Biochemist: What surface does the binder cover? The target is a phage gp6-like head-tail connector protein from Bacillota, and the binder is an 88-residue minibinder.

Target: MDLASGKITIQEVKDYLRIDYEDDDNYISDLIDVSDFYIDKAVGSAYKSLPAYEKIAILVQKKIIKDMYDERSTTVTDRTKQSIIVTTIFENLESAQWET

Starting binder: SKRAVKVLKKIQKELKKDIGDDPDKEDLEAVNDIIEAGIKLLKEGDKKKLEEFAEALEEAILKLMDGSTIALLALMKMFAVVYNYIQQ

Structural biologist: It covers a largely helical patch, where the target's hydrophobic I56, L59, I85 and I89 lie alongside Y16 and several lysines. The binder meets it with helices 3 and 4 and the loop between them. All structures and binding outcomes here are computed predictions, not measurements.

Biochemist: Call the best design so far the template, and compare each trial with it. Judge the binder edit L72F: does binding drop?

Structural biologist: Yes, predicted binding drops sharply. L72, on helix 4, rests against the target's I85, and with phenylalanine there the binder has no reliable placement. The larger, rigid ring may not fit.

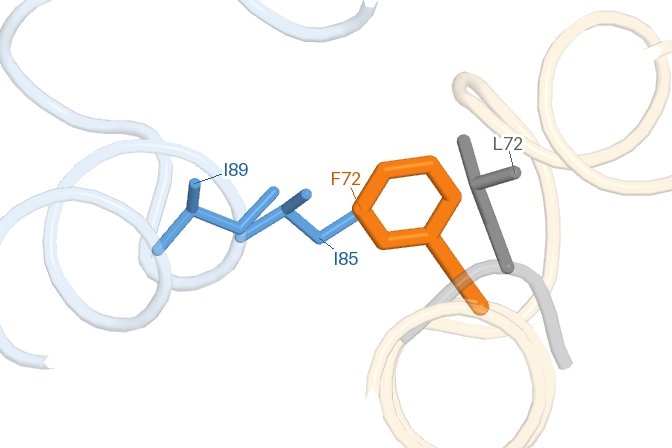
L72F near target I85 and I89, with the old side chain gray, the new one orange and target residues blue. Only one of the repeated predictions is pictured each time, with dashes for its possible hydrogen bonds; the text goes by what most predictions agree on, which may be fewer bonds.

Biochemist: True or false: with F79D, the binder no longer binds as well as the template.

Structural biologist: True, it is predicted to bind far less well. F79 on helix 4 lies against target K55 and I56, while the variant yields no convincing complex. Aspartate might seem a partner for lysine, but it probably sacrifices nonpolar contact and puts a charge beside isoleucine.

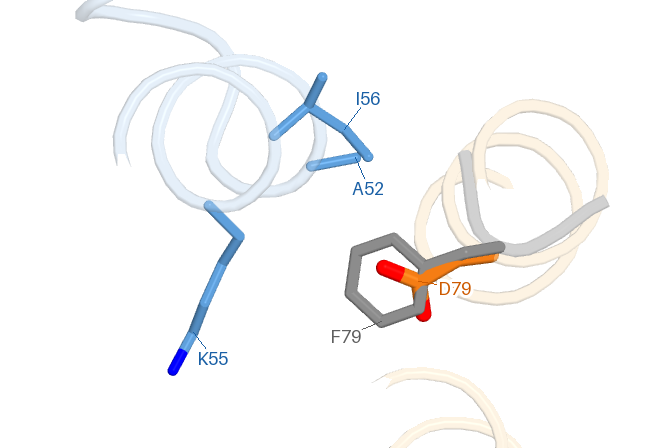
F79D overlaid on the template's pose, with target A52, K55 and I56.

Biochemist: Is I61T a gain-of-affinity edit?

Structural biologist: No, it greatly reduces predicted affinity. I61 on helix 3 contacts target L59, and with threonine the binding arrangement becomes uncertain. A smaller, polar side chain presumably covers that leucine poorly.

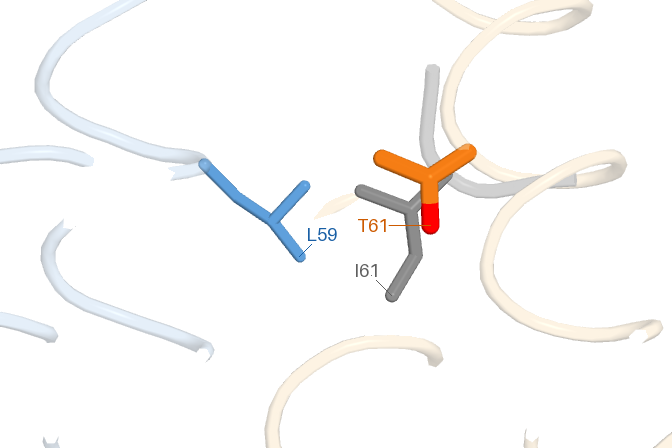
I61T overlaid on the template's pose, with target L59.

Biochemist: How does M76F stack up against the template?

Structural biologist: Behind it in predicted binding. M76 reaches from helix 4 to target I56 and I89, whereas the variant has no well-defined docking position. Both side chains are hydrophobic, so methionine's flexibility may be what suits this spot.

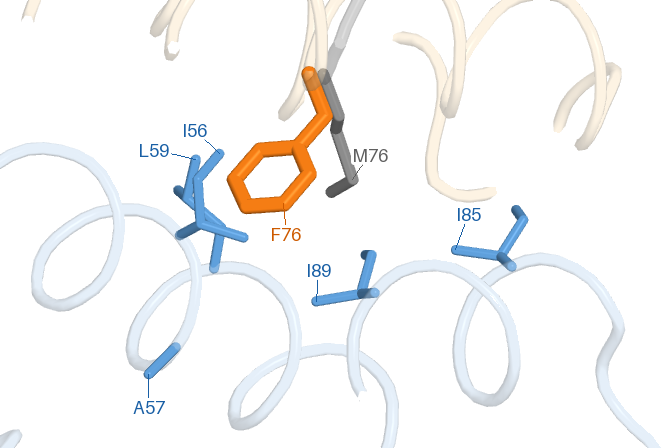
M76F overlaid on the template's pose, with target I56, L59, I85 and I89.

Biochemist: Could T69I boost the binder's hold on the target?

Structural biologist: No, it is expected to weaken it severely. T69 on helix 4 touches target I85, but the isoleucine variant cannot be placed with confidence. Added hydrophobicity alone seems insufficient, and this shape may fit badly among its present neighbours.

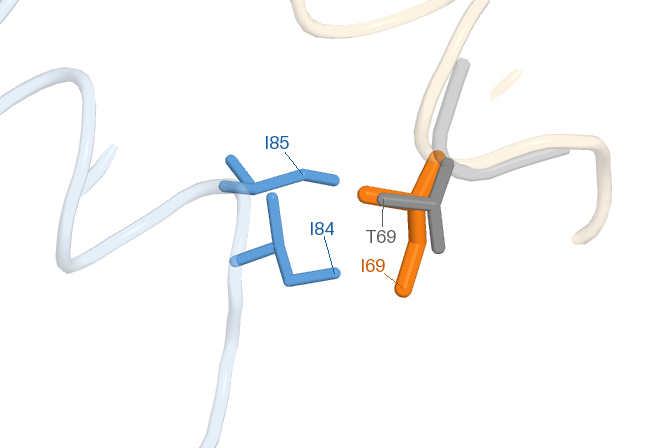
T69I overlaid on the template's pose, with target I84 and I85.

Biochemist: How would binding shift if the binder took on L73F?

Structural biologist: It is predicted to stay about level, so the template stands. L73 on helix 4 contacts target I85 and T88, while phenylalanine contacts T88 and I89. Binder M65 also gains target I89, but binder E58 loses its salt bridge to target K55, and binder T69 leaves target I85. These changes may cancel out.

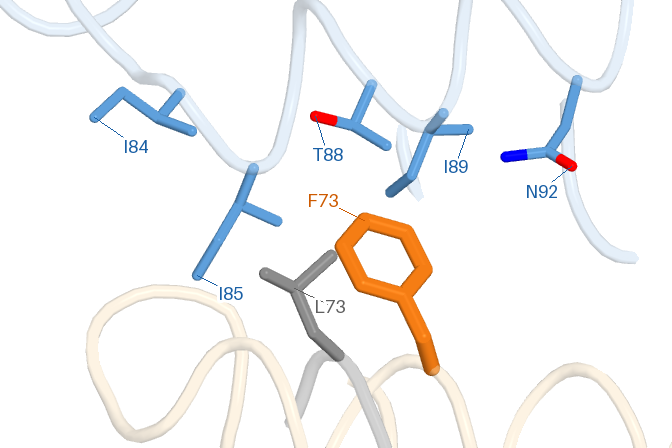
L73F with target I84, I85, T88, I89 and N92.

Biochemist: Judge the E58W variant: does binding drop?

Structural biologist: Yes, computed binding falls steeply. E58 on helix 3 pairs with target K55, and with tryptophan no dependable complex emerges. The previous trial loses that salt bridge without a net penalty, so the ring's bulk may matter more than the missing charge.

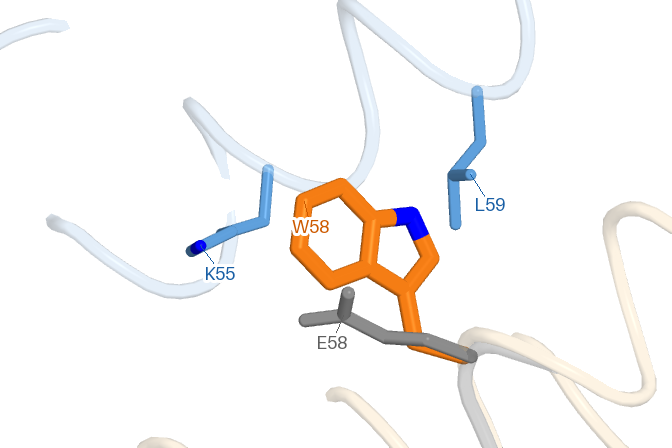
E58W overlaid on the template's pose, with target K55 and L59.

Biochemist: True or false: with L72T, the binder falls short of the template.

Structural biologist: False; it is predicted to bind better, and L72T enters the template. Threonine keeps leucine's contact with target I85. Elsewhere, binder E58 loses its bridge to target K55, and binder D66 approaches the like-charged target D67, so the contacts don't explain the gain. Taken with L72F, it suggests that a small side chain fits best here.

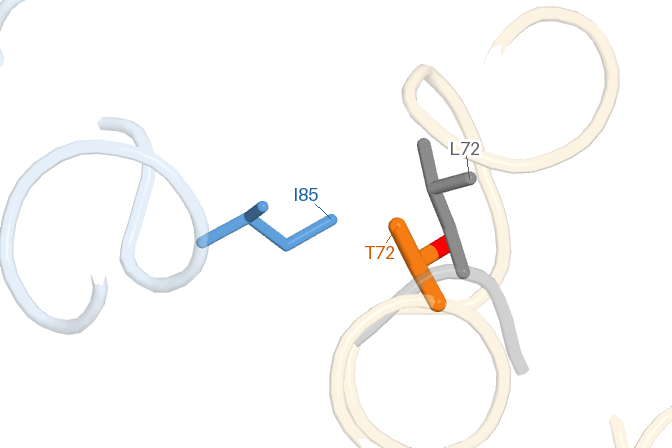
L72T with target I85.

Biochemist: Does L64Y bring a gain in affinity?

Structural biologist: No, predicted affinity is essentially unchanged, and the edit is not kept. L64 on helix 3 has no consistent contact with the target, and tyrosine only grazes target I85, probably too lightly to matter.

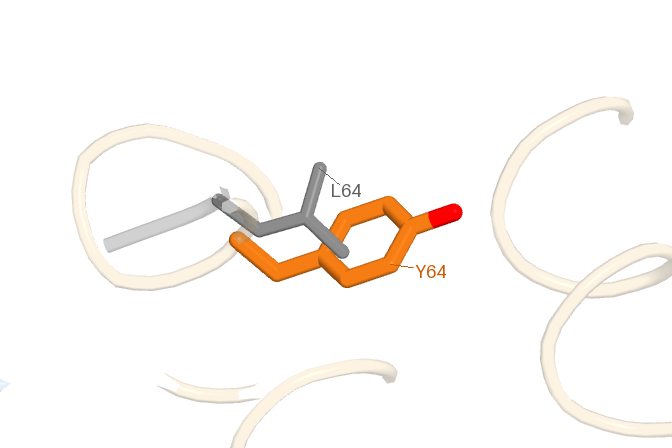
L64Y, with no target residue near enough to be drawn.

Biochemist: Where does L62F stand against the template?

Structural biologist: Behind it in modelled binding. L62 on helix 3 nestles against target Y16, L59 and K62. Phenylalanine retains Y16 and K62 but loses L59, and a new contact between binder M76 and target W98 apparently fails to compensate. Leucine's shape seems the closer match.

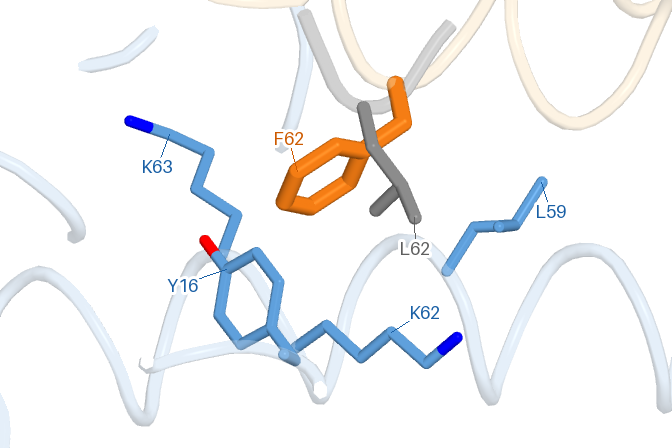
L62F with target Y16, L59, K62 and K63.

Biochemist: Could M65G boost binding?

Structural biologist: No, the prediction is a large loss. In the current template, M65 on helix 3 lies against target L59 and K63; with glycine, the binder finds no clear seat. Removing the side chain probably leaves a gap, and glycine can also destabilize a helix.

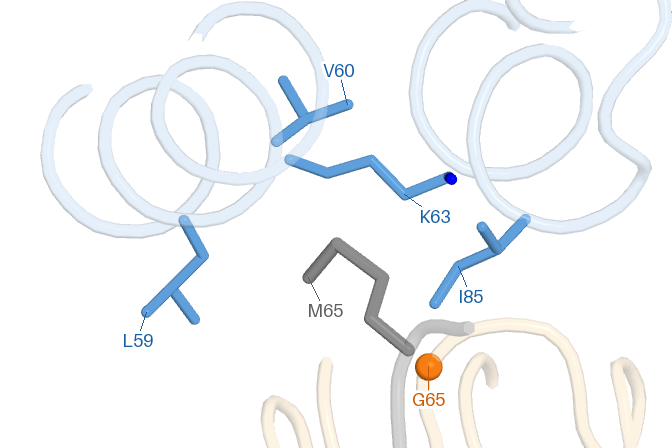
M65G with target L59, V60, K63 and I85.

Biochemist: How would binding shift with V81L?

Structural biologist: Hardly at all in the prediction, so valine stays. V81 on helix 4 makes no lasting target contact, and leucine just brushes target E99. The bridge from binder E58 to target K55 returns without evident benefit.

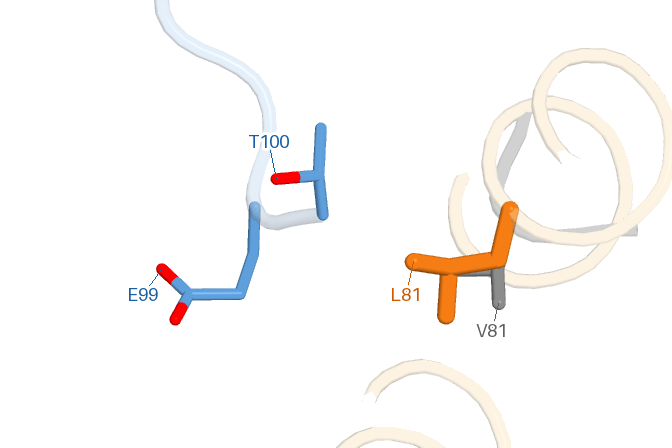
V81L with target E99 and T100.

Biochemist: Judge M65W: does binding drop?

Structural biologist: Yes, predicted binding drops a long way. Methionine's contacts with target L59 and K63 give way to an uncertain complex. Since glycine also fares badly, this position seems to need a side chain that fills the space without crowding it.

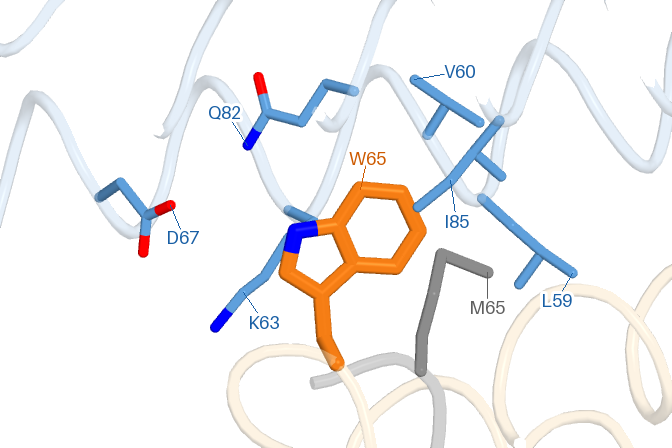
M65W with target L59, V60, K63, D67, Q82 and I85.

Biochemist: True or false: S68Y leaves the binder weaker than the template.

Structural biologist: True, it is predicted to be much weaker. S68, in the loop between helices 3 and 4, only skims target I85, yet the tyrosine variant has no trustworthy placement. So slight a contact explains little; perhaps the turn cannot accommodate a large ring.

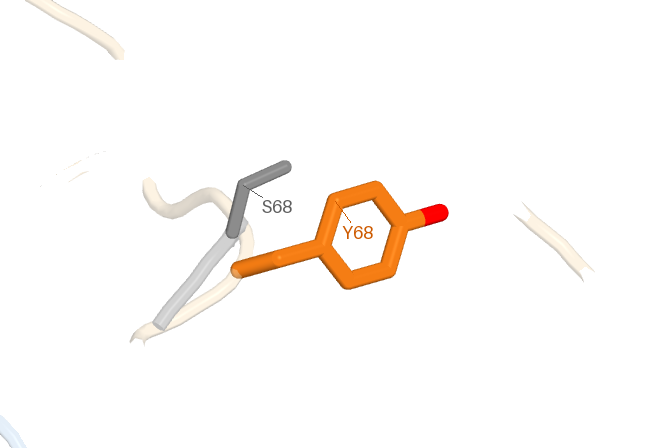
S68Y overlaid on the template's pose, with no target residue near enough to be drawn.

Biochemist: Is T69L a gain-of-affinity edit?

Structural biologist: Yes, predicted affinity improves, and T69L joins L72T in the template. Threonine at this stage contacts target I84 and I85. Leucine contacts I85 and T88, and binder M65 gains target I89. Leucine branches farther from the backbone than isoleucine and suits helices better, which may explain the contrast with T69I. However, that variant still has L72, so the comparison is not a clean one.

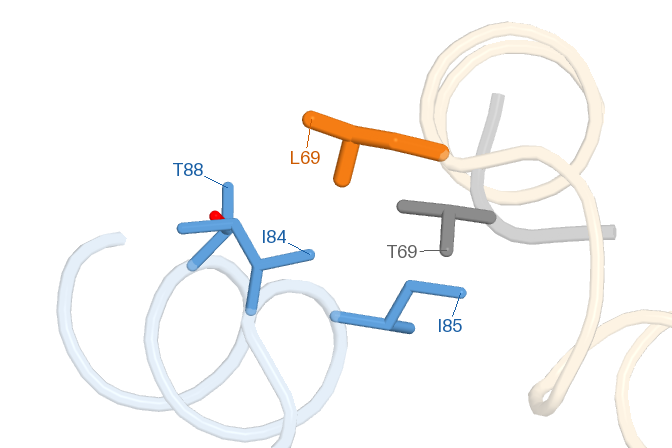
T69L with target I84, I85 and T88.

Biochemist: How does A80V stack up against the template?

Structural biologist: Ahead of it in predicted binding, so it is carried forward. A80 on helix 4 scarcely reaches target A52, whereas valine settles against both A52 and Y53. Its extra methyl groups plausibly fill spare room at the edge of the patch.

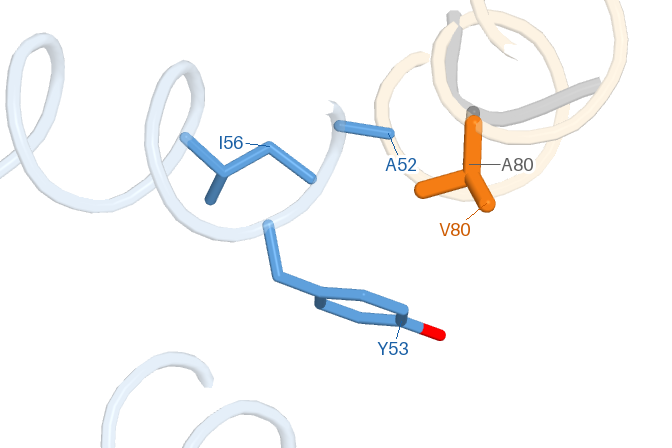
A80V with target A52, Y53 and I56.

Biochemist: Which design ranks highest overall?

Structural biologist: The one with T69L/L72T/A80V. It is predicted to bind far better than the start, and its interface is modelled with confidence.

Its sequence: SKRAVKVLKKIQKELKKDIGDDPDKEDLEAVNDIIEAGIKLLKEGDKKKLEEFAEALEEAILKLMDGSLIATLALMKMFVVVYNYIQQ

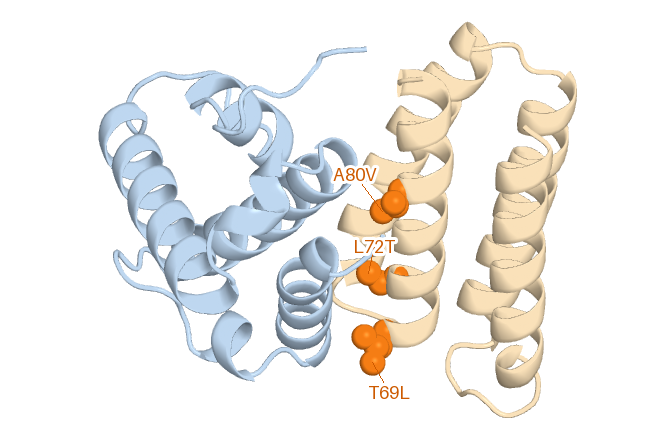
The whole final complex, with the target pale blue, the binder pale orange and the side chains of T69L/L72T/A80V as orange spheres.

Biochemist: What does this target want from a binder?

Structural biologist: The predictions favor a closely fitted, mostly hydrophobic face on two helices. On binder helix 3, the aliphatic I61 and L62 and the flexible M65 gather around target L59, with L62 also reaching target Y16 and K62, and M65 reaching target V60, K63 and I89. On helix 4, they favor leucine at 69 and a small threonine at 72 against target I85, methionine at 76 against target I56 and I89, phenylalanine at 79 over target A52, K55 and I56, and valine at 80 against target A52 and Y53. Binder position 73, beside target T88, accepts leucine or phenylalanine.

In the final model, binder Y83 also covers target P51, A52 and K55, and binder D66 forms salt bridges with target K63 and R79, though no trial tests either. Binder E58 ends up against target L59, and its salt bridge appears dispensable.

The predictions argue against stripping nonpolar surface from binder positions 61, 65 and 79, and against the aromatic replacements tried at 58, 62, 65, 68, 72 and 76. Enlarging the peripheral 64 or 81 offers little. Added size is favored where it is modest and has target surface within reach.